# Substitutions in a minibinder against a PIN domain protein

The binder covered a mostly helical surface of a PIN domain protein from the Terrabacteria group, where a patch of alanine, valine and leucine side chains lay among prolines and polar residues.

Target sequence: MRVLLDTHTFLWAVLEPEKLSRKALKLLQNPETQIVLSSVSALEIATRYRLGRLAHAKSVVQAYGKAVDGLQAEELEVSRAHALKAGLWEVAHRDPFDRLLAAQADLEGLPLLTNDPAFAQFPIQVWW

Starting minibinder, 74 residues: EEEEEEETEEERKKRERRRLRKEARELREQMLELYLAGIQAMRKGDPEGTKKYFFEFLQKFFKLLKVENELAEL

In silico complex, binder last:
Amino acid sequence: MRVLLDTHTFLWAVLEPEKLSRKALKLLQNPETQIVLSSVSALEIATRYRLGRLAHAKSVVQAYGKAVDGLQAEELEVSRAHALKAGLWEVAHRDPFDRLLAAQADLEGLPLLTNDPAFAQFPIQVWW
Amino acid sequence: EEEEEEETEEERKKRERRRLRKEARELREQMLELYLAGIQAMRKGDPEGTKKYFFEFLQKFFKLLKVENELAEL
């Protein structure tokens, strides 16, 4: 079973697992779970770090590949379809990173693992 | 009376370097223990334990990188 992480879930899985719900932690530790990590999260992390808004994630920027390998994550690239859906979606939420993640979850048929209530605005399956 | 000598910045940095080096050593020891536990779980055919131990190993690795970054800034 495949599950897409939002960016904060990914960061918590690596840096602060105590912030994951018991259900989310069990899901991520289940060997039957294929963790999916979007290139959107790499962009979001790099961008927020450069802007000084994510200082605690310096190690993840330095060793992003180690995080991917350690989670045995499948990396999901952004397609034209993902980008166009995110940009054209008539949803009030304005964060382009969140819109892209939601578009990928929708088009790829993936549940999104997040506790962010903003994702309730999108017609996707949200788990936590 | 408040006559405690003010710690110099260099003395503070020395104390902080010592603290961080100790933390790094402890994290490396914990990482070895977790890695060996993960290998043992794998050999026993326990995939849930295997994933859990390597997941915890990954978390210690990133804590170690944080400590090393702090050391480099001192």
């Amino acid at each position: 079973m495949r599950v897409l992480l939002d960016t904060h879930t990914f960061l918590w899985a690596v840096l602060e697992p105590e912030k994951l719900s018991r259900k989310a932690l069990k899901l991520l530790q289940n060997p039957e779970t294929q963790i999916v990590l979007s290139s959107v999260s790499a962009l979001e992390i790099a961008t927020r770090y450069r802007l000084g808004r994510l200082a605690h994630a310096k190690s993840v920027v330095q060793a992003y590949g180690k995080a991917v390998d350690g989670l045995q994550a499948e990396e999901l690239e952004v397609s034209r379809a993902h980008a166009l859906k995110a940009g054209l979606w008539e949803v009030a939420h304005r964060d382009p990173f969140d819109r892209l993640l939601a578009a990928q979850a929708d088009l790829e048929g993936l549940p999104l693992l997040t506790n962010d209530p903003a994702f309730a605005q999108f017609p996707i399956q949200v788990w936590w | 009376e408040e006559e405690e000598e003010e710690e110099t910045e260099e003395e503070r940095k020395k104390r902080e370097r010592r603290r961080l080096r100790k933390e790094a050593r402890e994290l490396r020891e914990q990482m070895l223990e977790l890695y060996l536990a993960g290998i043992q779980a794998m050999r026993k055919g326990d995939p849930e334990g295997t994933k859990k131990y390597f997941f915890e190993f990954l978390q210690k690795f990133f804590k170690l990188l944080k400590v090393e970054n702090e050391l480099a800034e001192l």

The binder met this surface with its second helix. At one end, binder P47, E48, K51 and K52 lay around target Q29 to P31. In the middle, binder F55, L58, Q59 and F62 covered the nonpolar patch, which included target A13, V14, V60, A67 and L71. At the other end, binder N69 and E73 reached target K58.

All structures and binding outcomes were predictions, with no experiment to support them. Each mutant was made from and compared with the template, the best design up to that point.

## E48->L/K66->N

The E48->L/K66->N mutant ranked better than the starting design and became the template. Binder K66 had only grazed target S59, whereas N66 hydrogen-bonded to its side chain and to the backbone of target H56 and S59. Binder L48 stayed against target P31, while binder K51 lost its hydrogen bonds to the target backbone. The new asparagine bonds may have outweighed that loss, although neither substitution was tested alone.

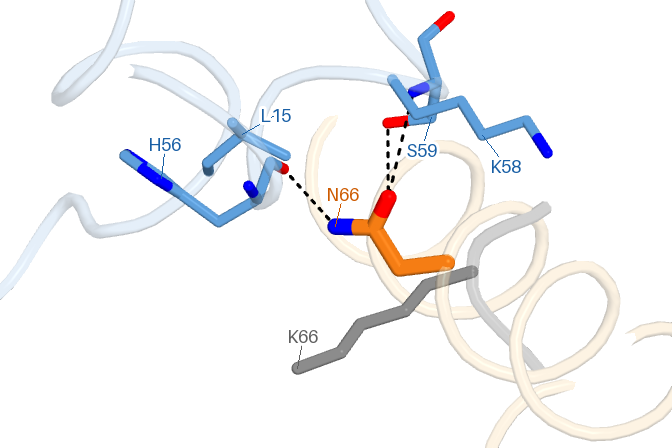
Binder K66->N near target H56, K58 and S59, with the old side chain in gray, the new one in orange and target residues in blue. In every panel, a dashed line is a polar contact in that particular model; the description keeps to bonds found in a majority of the models.

## L58->N/L65->M

Predicted affinity decreased with L58->N/L65->M. Binder L58 had rested on target G70 and L71, but N58 offered only a hydrogen bond to the G70 backbone. Binder M65 extended from target S59 to Q62 and A63, a wider reach that may not have compensated for the lost nonpolar packing.

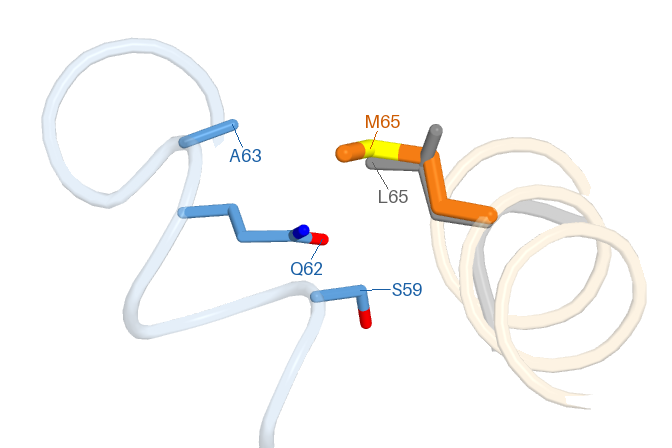
Binder L65->M beside target S59, Q62 and A63.

## F62->K/L65->H

F62->K/L65->H was expected to give a much weaker binder. In the template, binder F62 sat among target V14, S59, V60, A63, K66 and A67, with binder L65 against S59. The mutant could not be placed reliably on the target, plausibly because a charged lysine is costly to bury in so nonpolar a pocket.

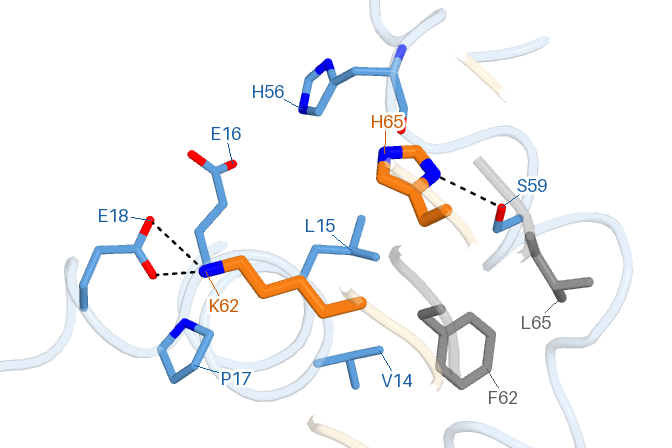
Binder F62->K/L65->H with target V14, L15, H56 and S59.

## F55->W/L58->Q

The predicted effect of F55->W/L58->Q was strongly negative. Binder F55 had contacted target A13, L25, L28, Q29 and L71, and binder L58 had covered target G70 and L71. No dependable binding arrangement emerged for the mutant. Tryptophan may have been too bulky, glutamine too polar, or both.

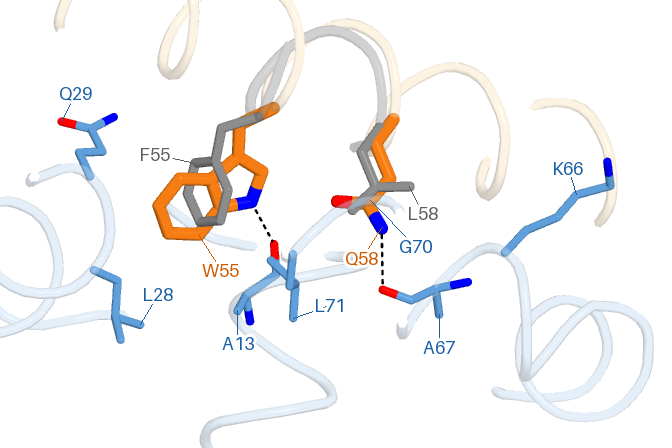
Binder F55->W/L58->Q among target A13, L28, Q29, G70 and L71.

## K51->H/F62->L

K51->H/F62->L ranked worse than the template. Binder L62 kept target V14 and S59 but no longer reached V60, A63, K66 or A67, suggesting that leucine left the pocket underfilled. Binder residue 51 also moved from target Q29 to P31, which lost its contact with binder P47, so either substitution could have contributed.

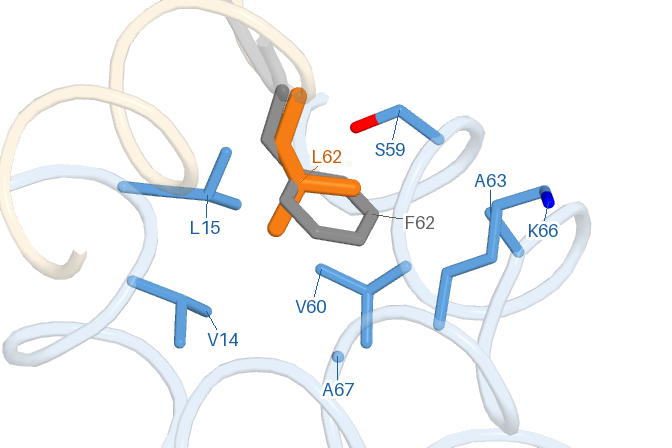
Binder F62->L facing target V14, S59, V60, A63 and A67.

## P47->K/E56->N

With P47->K/E56->N, predicted affinity increased, and both substitutions were carried forward. Binder K47 lay on target P31 as the proline had. Binder N56 brushed target Q29, where E56 had made no lasting contact. These small differences did not explain the gain.

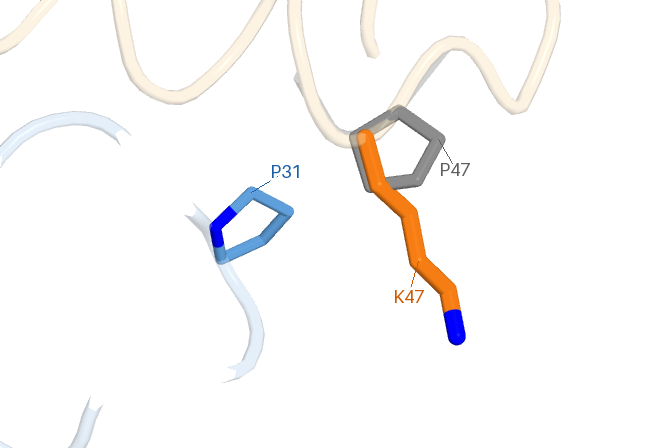
Binder P47->K next to target P31.

## F62->Y/N69->D

The F62->Y/N69->D mutant ranked far worse. Binder Y62 filled much the same pocket as phenylalanine, trading target K66 for L15 and adding hydrogen bonds to the backbone of target A63 and A67. Binder D69 stayed against target K58 but lacked the hydrogen bond that N69 had made to target Q62. That loss, the new charge or the burial of a hydroxyl could each have carried a cost.

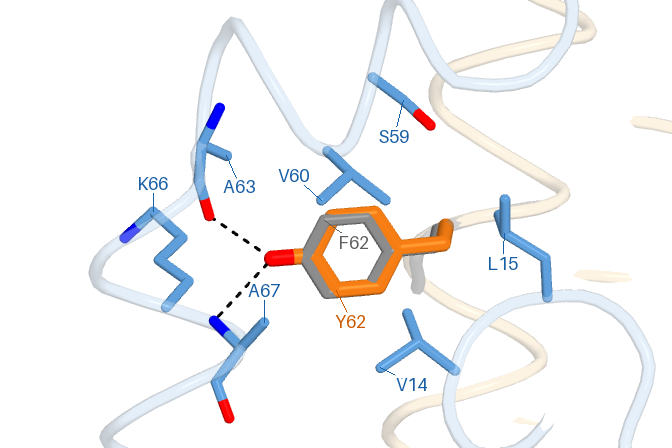
Binder F62->Y with target V14, L15, A63, K66 and A67.

## K51->S/F55->T

Predicted affinity decreased sharply with K51->S/F55->T. In the template, binder K51 lay along target Q29 and hydrogen-bonded to target Q72, while binder F55 spanned the patch around target L25 and L28. The mutant had no reliable docked position, perhaps because both replacements were too short to reach these partners.

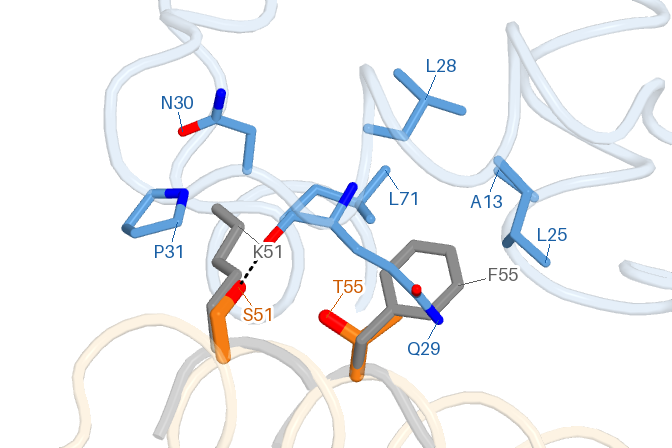
Binder K51->S/F55->T opposite target L25, L28, Q29 and P31.

## F55->L/F62->Y

The predicted effect of F55->L/F62->Y was roughly neutral, and the template was retained. Binder L55 only skimmed target A13, L25, Q29 and L71, while binder Y62 again bonded to the backbone of target A63 and A67. Binder L58 and F61 gained contacts with target A67 and A63, respectively. Tyrosine was thus tolerated in this setting, which pointed toward N69->D in the earlier loss without proving it responsible.

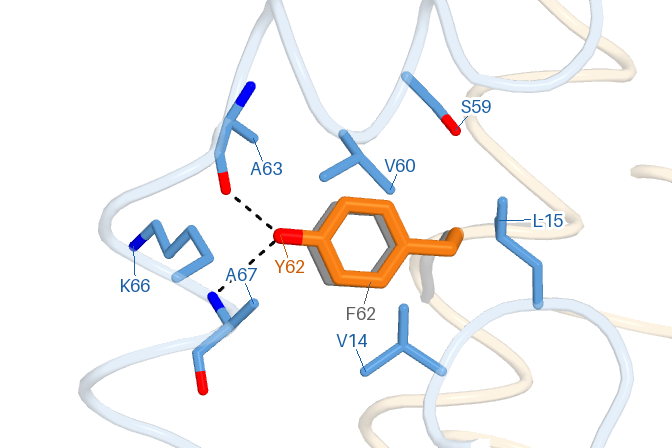
Binder F62->Y surrounded by target V14, S59, V60, A63 and A67.

## K51->R/F62->D

The K51->R/F62->D mutant was expected to be a far weaker binder, and its placement on the target was uncertain. Arginine preserved the charge of binder K51, which had contacted target Q29 and Q72. Aspartate, however, replaced the ring that had lain against target V14, V60 and A67 with a small charged group, making it the likelier cause.

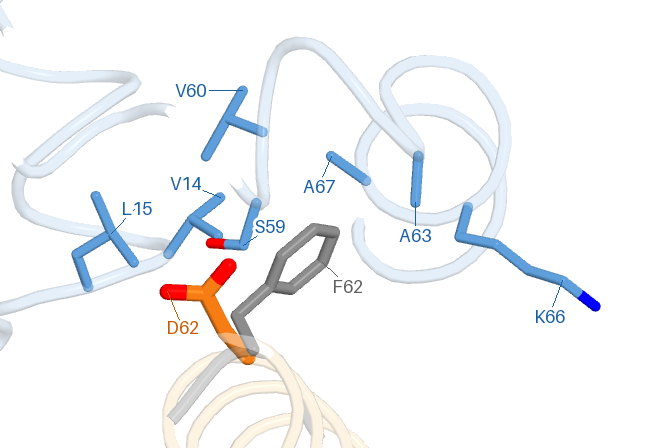
Binder F62->D, superimposed on the template's pose, with target V14, V60, A63 and A67.

## K51->L/L58->M

K51->L/L58->M had a large negative predicted effect, and the binder sat differently on the target. Binder residue 51 left target Q29 and Q72 for G70 and L71, the site formerly covered by binder L58. Binder M58 moved to target S59 and A63. Exchanging a hydrogen-bonding lysine for leucine may have encouraged this shift, although methionine could also have played a part.

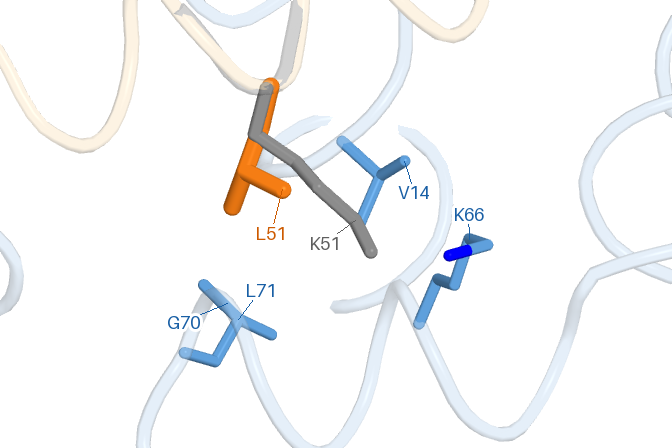
Binder K51->L near target G70 and L71, with the old binder superimposed on the new pose.

## Q59->F/N66->L

Q59->F/N66->L ranked much worse. Binder Q59 had hydrogen-bonded to the target A13 backbone and touched V14 and P17, whereas F59 rested on target L15 and P17. Binder L66 lost the hydrogen bond to target S59 and made only glancing contacts, and binder F55 lost target L28. The larger nonpolar side chains apparently fitted these sites less well, but their effects could not be separated.

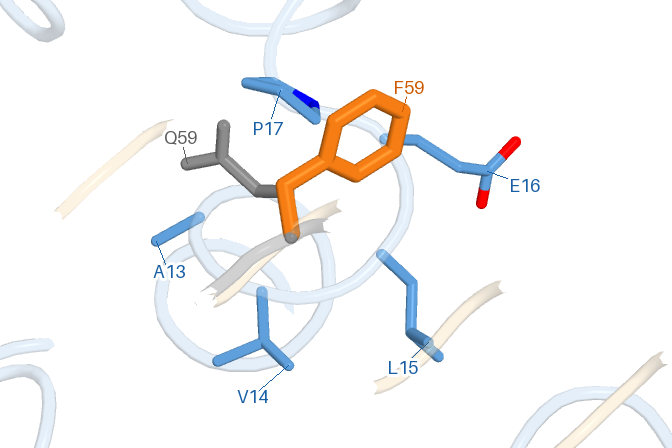
Binder Q59->F alongside target A13, V14, L15 and P17.

## F55->H/Q59->V

The F55->H/Q59->V mutant was expected to be a stronger binder and became the template. Binder H55 gave up most of the phenylalanine's packing but stayed on target Q29, hydrogen-bonding to it and to the target A13 backbone. Binder V59 kept only target P17. The bond to A13 thus passed from binder position 59 to 55, suggesting that the two substitutions complemented each other.

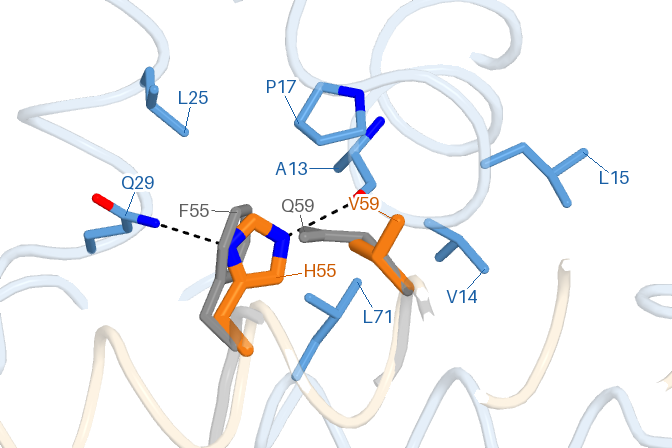
Binder F55->H/Q59->V with target A13, V14, P17 and Q29.

## K51->L/L65->T

A large decrease in predicted affinity followed K51->L/L65->T. Binder residue 51 exchanged target Q29 and the hydrogen bond to Q72 for packing against P31, which lost contact with binder K47. Binder T65 still touched target S59, and binder V59 gained target L15. Both mutants carrying L51 fared very poorly, which implicated the loss of lysine, although neither isolated it.

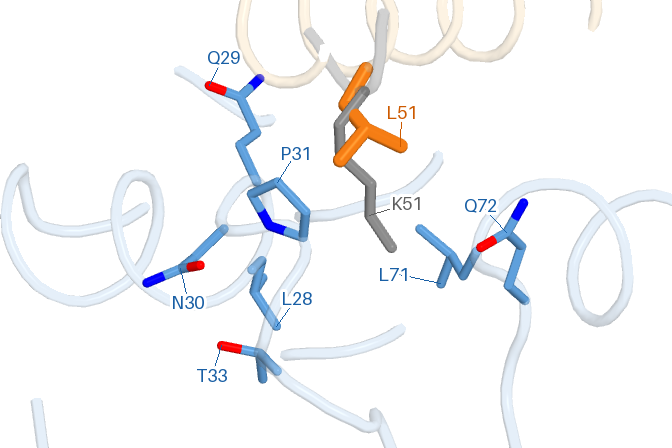
Binder K51->L near target Q29, P31 and Q72.

## K47->V/V59->D

K47->V/V59->D ranked far worse, and no trustworthy complex was obtained. Binder K47 and V59 had rested on target P31 and P17, respectively. A carboxylate would probably be poorly suited to the nonpolar P17 ring and nearby backbone carbonyls, though an effect of V47 could not be excluded.

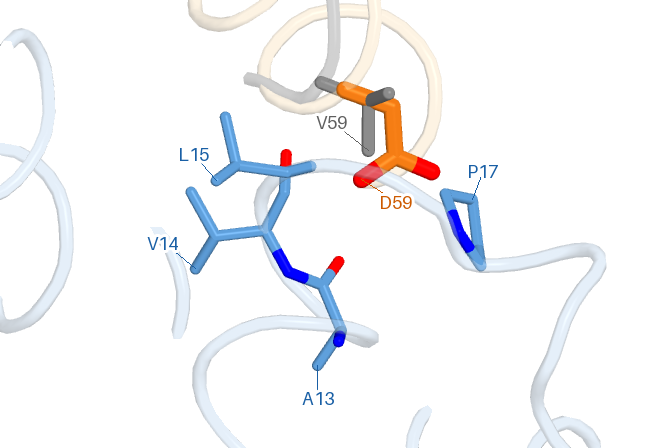
Binder V59->D, superimposed on the template's pose, with target A13, V14, L15 and P17.

## L65->I/N66->G

Predicted affinity was essentially unchanged by L65->I/N66->G, so the template was kept. Binder I65 lay against target S59 as leucine had, while binder G66 lost the hydrogen bond to that serine. Binder F62 gained contact with target L15. Either the bond contributed little here or the altered packing offset its loss.

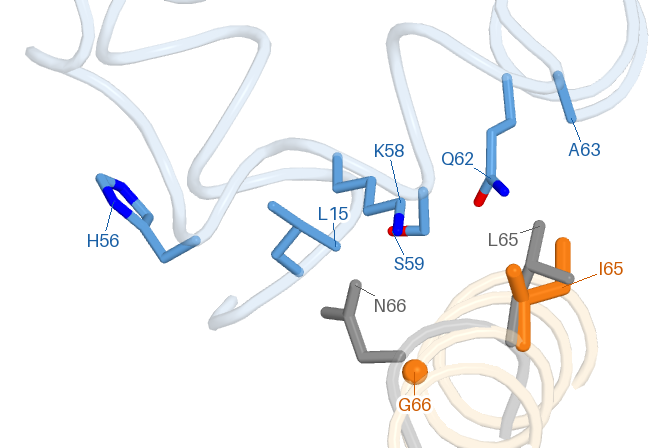
Binder L65->I/N66->G beside target L15, H56, S59 and Q62.

## The final design

The best design carried P47->K/E48->L/F55->H/E56->N/Q59->V/K66->N. It ranked far better than the starting design, and its interface was predicted with confidence.

Final sequence: EEEEEEETEEERKKRERRRLRKEARELREQMLELYLAGIQAMRKGDKLGTKKYFHNFLVKFFKLLNVENELAEL

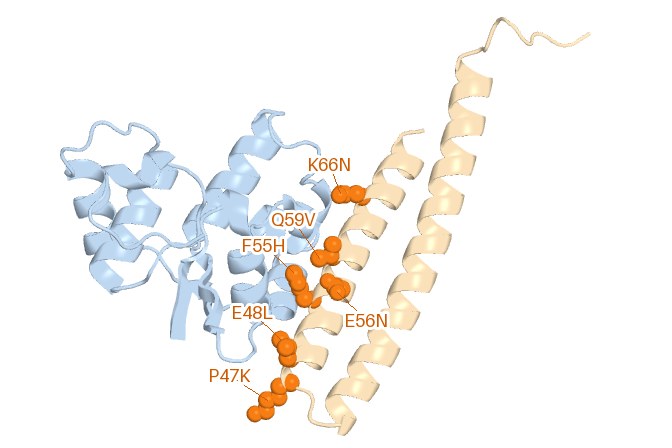
The final complex, with the target in pale blue, the binder in pale orange and side chains that differ from the start as orange spheres.

## What the predictions favored

The predictions favored a helix with an aromatic ring at binder position 62, seated among target V14, V60, A63 and A67, and leucine at binder position 58 over target G70 and L71. Phenylalanine was retained at 62, with tyrosine tolerated in one pairing. Nearby, binder H55 bonding to target A13 and Q29 was favored together with a compact binder V59 against target P17.

Polar side chains were favored on either side of this center. Binder K51 bonded to target Q72, binder N69 bonded to target Q62, and binder E73, which was never varied, formed a salt bridge with target K58. Binder positions 65 and 66, beside target S59, accepted either leucine with asparagine or isoleucine with glycine.

Because substitutions came in pairs, the features to avoid remained inferences. On the binder, they were charge or a smaller side chain at 62, replacement of K51, polar residues at 58, tryptophan or threonine at 55, aspartate or phenylalanine at 59, and aspartate at 69.